# Side-chain substitutions in a minibinder against a Hamadaea helix-turn-helix regulator

The target was a helix-turn-helix transcriptional regulator from Hamadaea, or possibly one domain of it.

Target sequence: MAHDDCYGFVSDCRIRAVTELLSHTWDPVVLIALRPGPQRRSTLITAIGDISDKALTESLRRLTDRGLVTRTSESTARNVEYRLTPVGASLVQGPLATIGQWAMDHGDELLEPAAA

Starting binder sequence: SELADEIAEKAEELFREFFGDNFTLHVEENPRWWLIYVVGRANGAKFFLPIFEEGGKVFILFEVDDHEEVDSKVEEIARRLQEFVDEFLRRNQ

Co-folded model of the target and the binder:
Amino acid sequence: MAHDDCYGFVSDCRIRAVTELLSHTWDPVVLIALRPGPQRRSTLITAIGDISDKALTESLRRLTDRGLVTRTSESTARNVEYRLTPVGASLVQGPLATIGQWAMDHGDELLEPAAA
Amino acid sequence: SELADEIAEKAEELFREFFGDNFTLHVEENPRWWLIYVVGRANGAKFFLPIFEEGGKVFILFEVDDHEEVDSKVEEIARRLQEFVDEFLRRNQ
């Protein structure tokens, strides 16, 4: 049975795309790390700190597939740089910035979940 | 996938030819995508080469620390990998 028919329930599909982005620990972090401008993978690893090569590579693949990040090459290339697309930049400057501010104001409440 | 398996095998062969045992190759695959990822170090220089498919096209990317000889070796590996991929895809049309 088709449960989430995006065609018939457009708002559900669009909201789910955003919540899925947020479900990946590193995706919002990588987007924010690209705010200063184009970066090589090696520079992103250093800037973010605790991310593994695998996690960053997977994050960049997802973000590129979603049209939030783009790269300078179509196939085989050295020292490829990644950058935010206009949509990616809009997401960083708008919703992610707002979520970040909310987290600074209220995040301690979320870090201590209710006892089960 | 058969393509990811063949590329991984070829990549391991090439990296072993140029760098011996001084690299690690990883393969991640699930129903939606596959990723091959090589990382290693030679003469103090780190190299990194992910391989994946996106939009029906295979991407072979690489970064190498500032070291001319290591860079040249990884670049040559990347070229041979691209040639292998092109031939594999041509044969399976």
């Amino acid at each position: 049975m088709a449960h989430d028919d995006c065609y018939g329930f457009v708002s559900d599909c669009r909201i789910r795309a955003v919540t899925e982005l947020l479900s990946h620990t590193w995706d919002p972090v990588v987007l924010i790390a690209l705010r200063p401008g184009p970066q090589r993978r090696s520079t992103l690893i250093t800037a973010i700190g605790d991310i593994s090569d695998k996690a960053l590579t997977e994050s960049l693949r997802r973000l590129t597939d979603r049209g939030l990040v783009t790269r300078t090459s179509e196939s085989t290339a050295r020292n490829v740089e990644y950058r935010l697309t206009p949509v990616g930049a809009s997401l960083v400057q708008g919703p992610l910035a707002t979520i970040g501010q909310w987290a600074m104001d209220h995040g301690d409440e979320l870090l201590e979940p209710a006892a089960a | 996938s058969e393509l990811a398996d063949e590329i991984a095998e070829k990549a391991e062969e090439l990296f072993r030819e140029f760098f011996g045992d001084n690299f690690t190759l990883h393969v991640e695959e699930n129903p939606r995508w596959w990723l091959i990822y090589v990382v290693g170090r030679a003469n103090g220089a780190k190299f990194f080469l992910p391989i994946f498919e996106e939009g029906g096209k295979v991407f072979i990317l690489f970064e190498v620390d500032d070291h001319e000889e290591v860079d040249s070796k990884v670049e040559e590996i990347a070229r041979r990998l691209q040639e292998f991929v092109d031939e594999f895809l041509r044969r399976n049309q």

All structures and effects on binding were predicted computationally rather than measured.

## 1. F59M

Predicted binding was unchanged by F59M. On the binder's fourth strand, F59 had rested against target R71, E74 and S75, whereas methionine only grazed R71. The aromatic ring therefore appeared dispensable, but the starting design remained the parent.

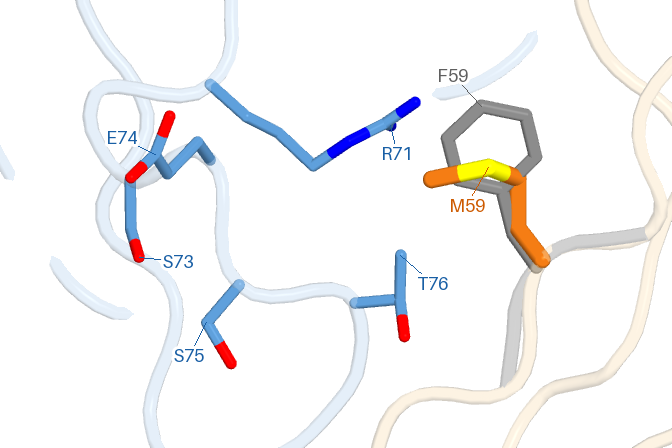
F59M near target R71, E74 and S75, with the old side chain in gray, the new one in orange and target residues in blue. Each close-up shows one of several predicted models, with close polar atoms joined by dashes; only those that persist from model to model count as bonds in the text.

## 2. D71N

The D71N mutant ranked worse than the parent. D71, in the binder's second helix, had formed a salt bridge with target R78. The mutant could not be placed reliably on the target. Because asparagine keeps the size of aspartate but lacks its charge, the loss was probably electrostatic.

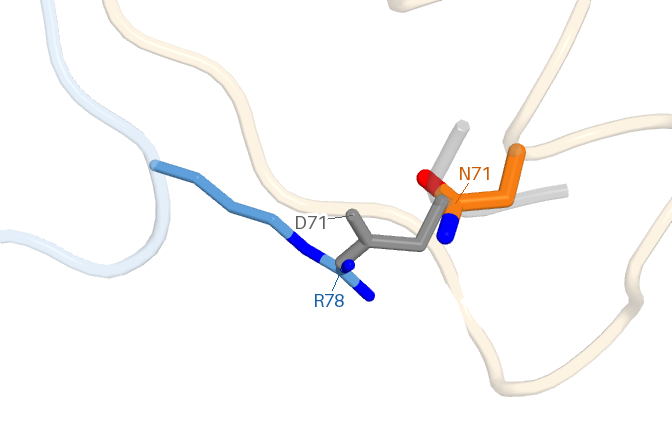
D71N beside target R78.

## 3. Y37M and F59M

Together, Y37M and F59M improved predicted binding. On the binder's second strand, Y37 had lain against target D53, while M37 met K54 instead. M59 kept only the S75 contact of the former phenylalanine.

Since F59M alone had been neutral, the gain probably came from Y37M or from the pairing. A flexible methionine may have fitted the target helix better than a rigid ring. The double mutant became the parent.

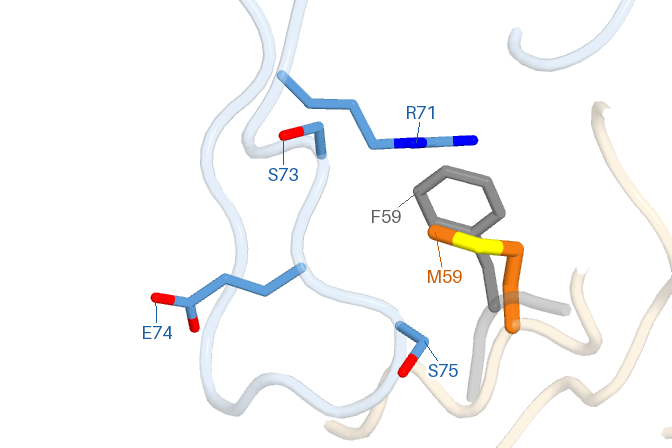
The F59M substitution of the double mutant, near target R71, S73, E74 and S75.

## 4. F48W

Predicted affinity decreased sharply with F48W. F48, on the binder's third strand, had nestled against target R41 and D53, and no dependable binding arrangement emerged with tryptophan. The larger indole may have crowded a space that suited a phenyl ring.

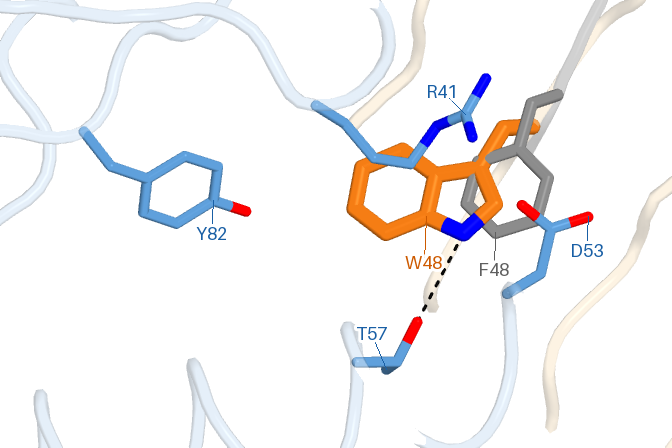
F48W among target R41, D53, T57 and Y82.

## 5. L61R

L61R came out far behind in the prediction. This leucine on the binder's fourth strand had touched target R71 and V80, and the mutant's position on the target was uncertain. Arginine would bring a long, positive side chain next to a valine and another arginine, so both poor packing and repulsion were plausible causes.

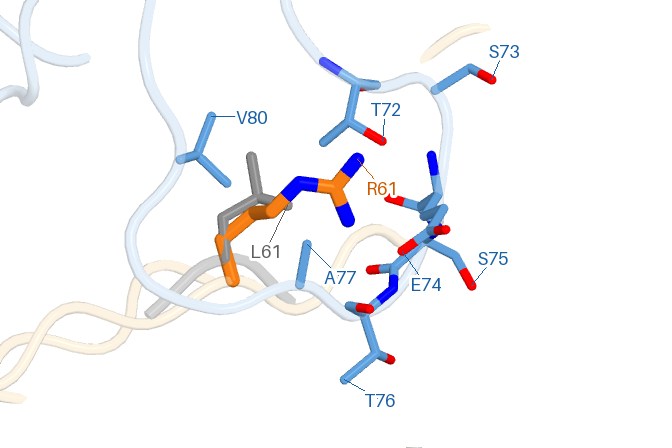
L61R laid onto the parent's pose, near target S75, T76, A77 and V80.

## 6. M59Q

M59Q was predicted to diminish binding. Binder M59 had leaned on target S75, whereas glutamine contacted R71 and hydrogen-bonded to it. Binder L61 also gained contact with target A77.

However, binder I60 lost its backbone hydrogen bonds to target S75 and A77, and binder Q82 lost its bond to T76. The new polar contact apparently did not compensate for weaker pairing between the binder and target strands.

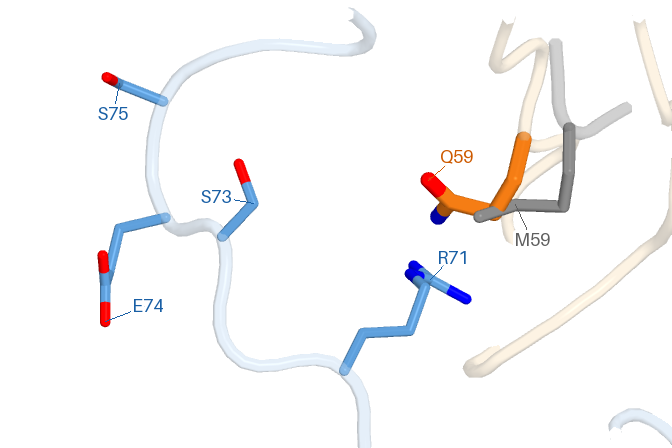
M59Q near target R71, S73, E74 and S75.

## 7. F48G and E63H

The mutant carrying F48G and E63H ranked much worse. Binder F48 had covered target R41 and D53. E63, on the binder's fourth strand, had made a salt bridge with target R40 and hydrogen bonds to the side chain and backbone of S42.

The modelled complex was too uncertain to assign new contacts. Glycine removed a packing surface and histidine removed a negative charge, but their effects could not be separated.

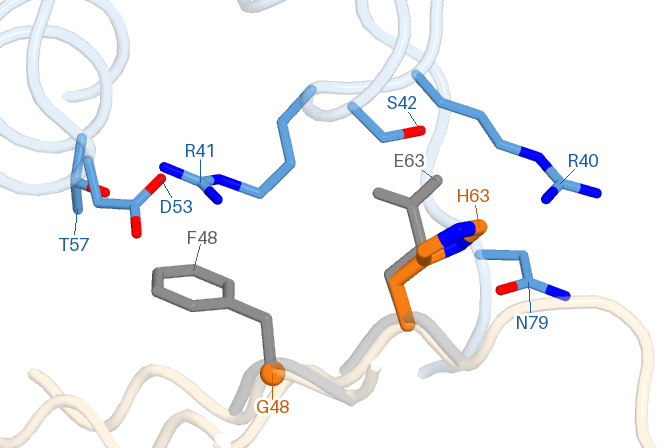
F48G and E63H laid onto the parent's pose, near target R40, R41, S42 and D53.

## 8. A78V

Predicted affinity increased with A78V. In the binder's second helix, both alanine and valine made only marginal contact with target T76, so the contacts did not explain the gain. Valine may have filled space within the binder or at the interface rim. The substitution was carried into the new parent.

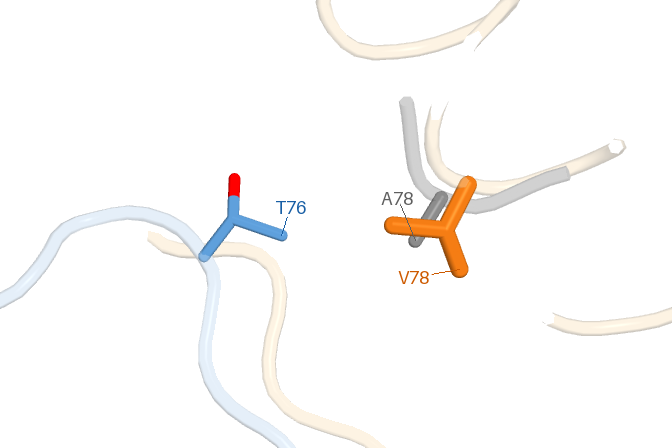
A78V beside target T76.

## 9. P50E

P50E was predicted to boost binding greatly. On the binder's third strand, proline had only brushed target T57, whereas glutamate hydrogen-bonded to target Y82. Binder V39 and M59 gained contacts with target D53 and E74, respectively. Binder L35 and F48 lost theirs with T57 and D53, and binder W34 lost a backbone hydrogen bond to target R61.

A carboxylate probably suited the Y82 hydroxyl and the arginine-rich surroundings. Removing proline also restored a backbone NH, which may have regularized the strand. This mutant became the parent.

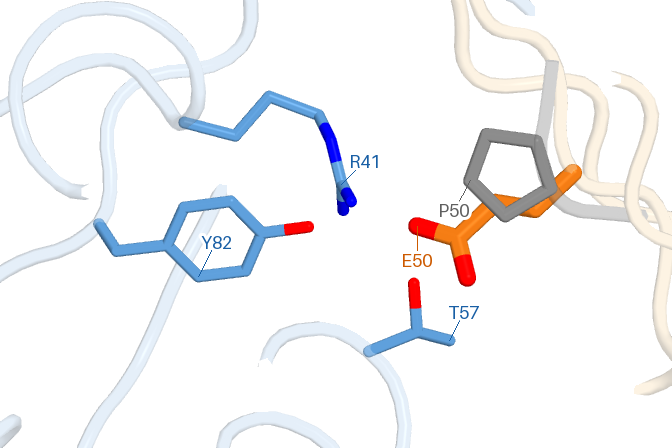
P50E among target R41, T57 and Y82.

## 10. Q82N

Q82N left predicted binding essentially unchanged. Both amides hydrogen-bonded from the binder's second helix to target T76, suggesting that the polar group mattered more than its reach. The parent kept Q82.

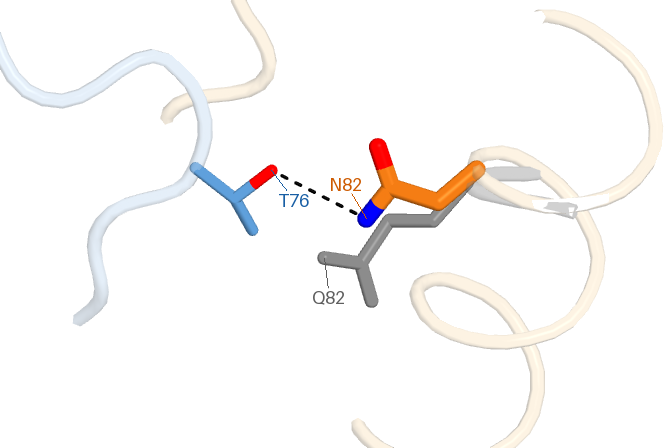
Q82N beside target T76.

## 11. F62Y

The F62Y mutant ranked level with the parent. On the binder's fourth strand, either ring lay against target A77 and R78, and the backbone hydrogen bonds to A77 and N79 persisted. Binder M37 gained contact with target D53, but the added hydroxyl found no target partner. F62 was retained.

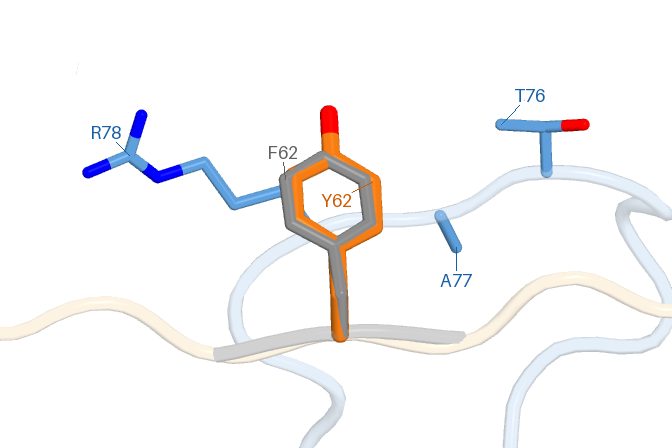
F62Y beside target T76, A77 and R78.

## 12. E63M

Predicted binding was greatly reduced by E63M. Binder E63 had contacted target R40, S42 and N79, forming a salt bridge with R40 and hydrogen bonds to the R41 backbone and to S42. Methionine merely skimmed S42 and N79. Elsewhere, binder L35 regained target T57 and M59 lost S73. A side chain of similar length apparently could not replace the carboxylate.

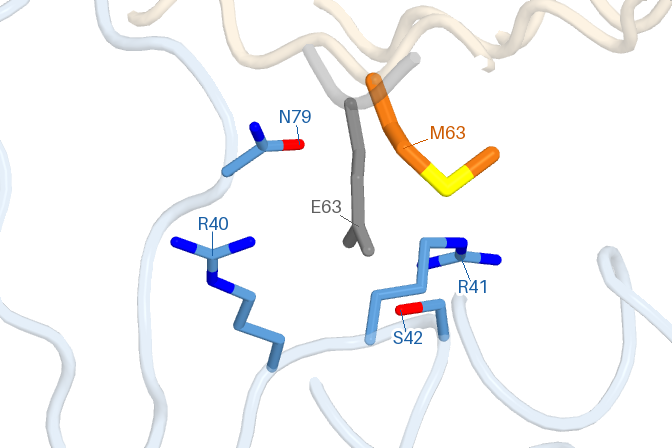
E63M among target R40, R41, S42 and N79.

## 13. E63W

With E63W, the design came out behind in the prediction. Glutamate's polar network was lost, but tryptophan spread across target R41, N79, V80 and Y82 and hydrogen-bonded to the V80 backbone. Binder E50 exchanged its bond to target Y82 for one to T57 and a salt bridge with R41, while F48 replaced V39 against target D53.

These new interactions may explain why the penalty was smaller than with methionine, although they did not make up for the glutamate.

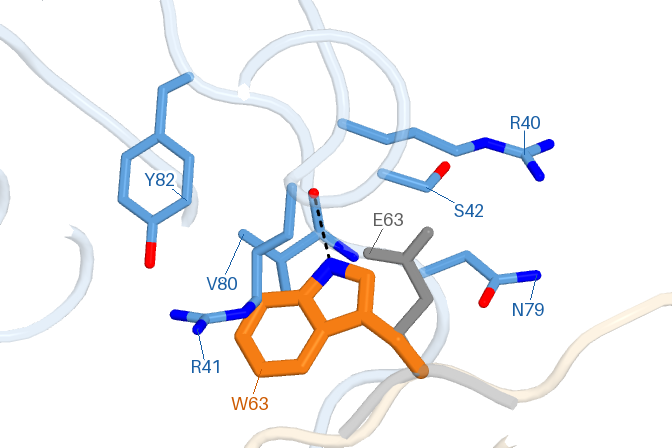
E63W among target R40, R41, S42, N79, V80 and Y82.

## 14. F48P and E63T

Combining F48P with E63T caused a large decrease in predicted affinity. Binder P48 still touched target R41, but T63 only just reached R41 and N79 and made none of glutamate's polar bonds. The salt bridge between binder D71 and target R78 also disappeared, while binder H26, L35 and M37 gained contacts along a target helix.

Losing the carboxylate was a likely contributor, given the single substitutions at position 63. Proline may also have distorted the binder's third strand.

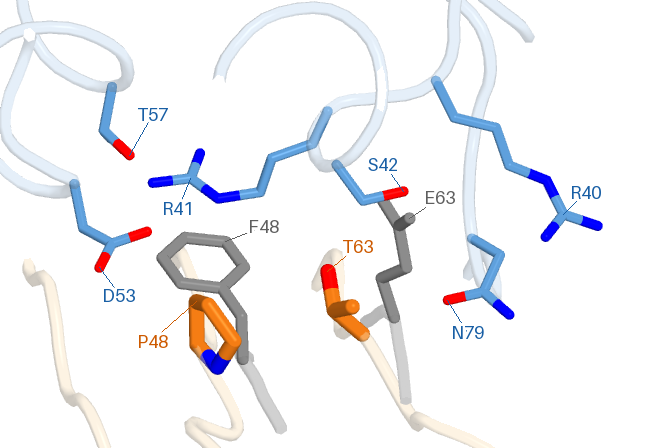
F48P and E63T near target R40, R41, S42 and N79.

## 15. V58E and M59A

The V58E and M59A mutant ranked below the parent. On the binder's fourth strand, V58 had lightly touched target S75, whereas glutamate found no lasting partner. M59 had spanned target S73, E74 and S75, but alanine reached only S75. Binder I60 lost its backbone hydrogen bond to S75 and engaged T76 instead. Reduced coverage of the target loop was a plausible cause, although neither substitution was tested alone.

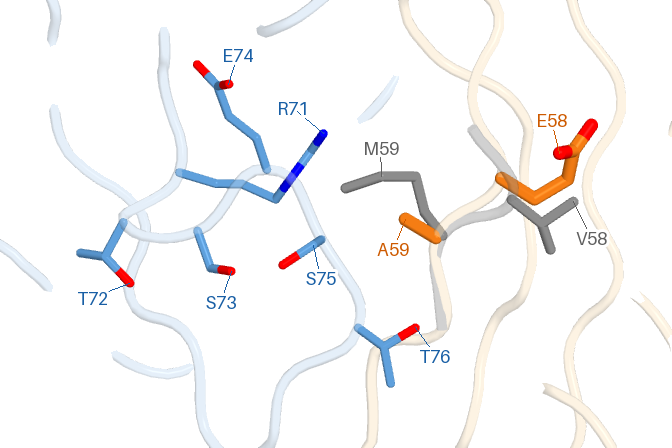
V58E and M59A near target S73, E74, S75 and T76.

## 16. F62V

F62V reduced predicted binding. Valine preserved the backbone hydrogen bonds to target A77 and N79 and the contact with R78, but no longer covered A77. Binder E75 lost its salt bridge with target R78, and binder E63 lost its bond to the R41 backbone. As tyrosine had been tolerated, a broad ring seemed useful here, perhaps also for positioning R78.

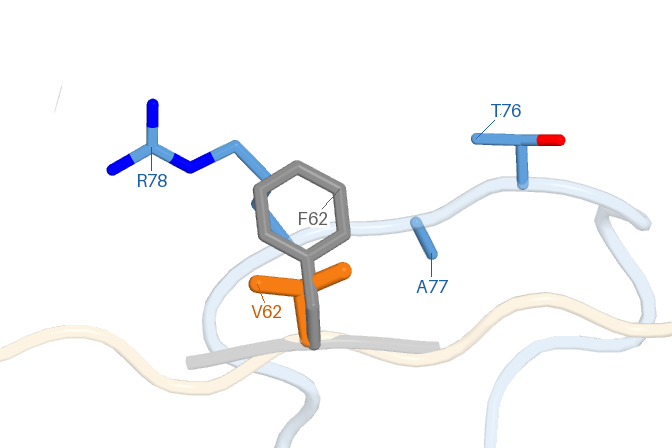
F62V beside target T76, A77 and R78.

## 17. M59Y

Predicted affinity decreased with M59Y. Tyrosine kept methionine's contacts with target E74 and S75 but not S73. Binder L61 and E63 lost packing against target R71 and R40, respectively, despite new contacts from binder H26, L35 and I60. Phenylalanine had matched methionine in the starting design, so the cause may have been the hydroxyl or the altered interface rather than the ring itself.

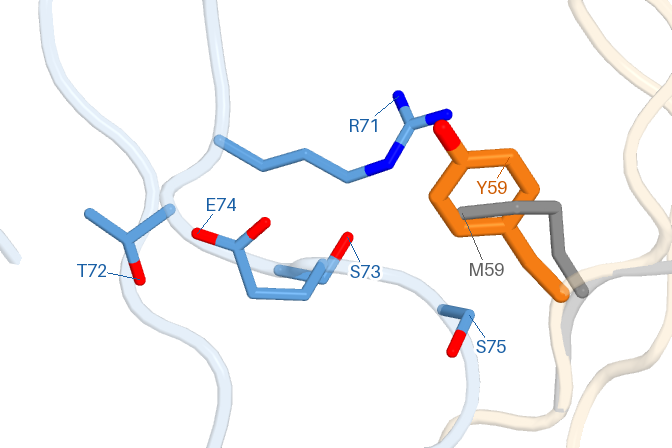
M59Y near target R71, S73, E74 and S75.

## What the predictions favor at this target

The best design was mutant 9, which carried Y37M, P50E, F59M and A78V. It ranked far better than the starting design, and its interface was predicted with confidence.

Final binder sequence: SELADEIAEKAEELFREFFGDNFTLHVEENPRWWLIMVVGRANGAKFFLEIFEEGGKVMILFEVDDHEEVDSKVEEIVRRLQEFVDEFLRRNQ

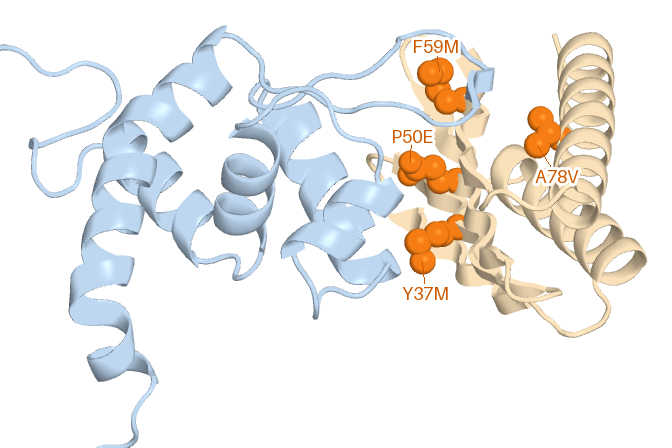
The final complex, with the target in pale blue, the binder in pale orange and side chains that differ from the start as orange spheres.

The predictions favored pairing the binder's fourth strand with the target through backbone hydrogen bonds, from binder I60 and F62 to target S75, A77 and N79. Around this pairing, they favored acidic binder side chains: E63 against target R40 and S42, D71 against R78, and E50 in place of proline against Y82.

Packing positions on the binder were selective. The preferred residues were phenylalanine at 48, leucine at 61 and either phenylalanine or tyrosine at 62. Methionine suited 59 and probably 37, valine outperformed alanine at 78, and either amide served at 82.

The changes to avoid were neutralizing binder position 63 or 71, enlarging 48 to tryptophan, placing arginine at 61, shrinking 62 to valine, and introducing glutamine or tyrosine at 59. New side-chain contacts did not pay off in the predictions when they came at the expense of strand pairing or the E63 network.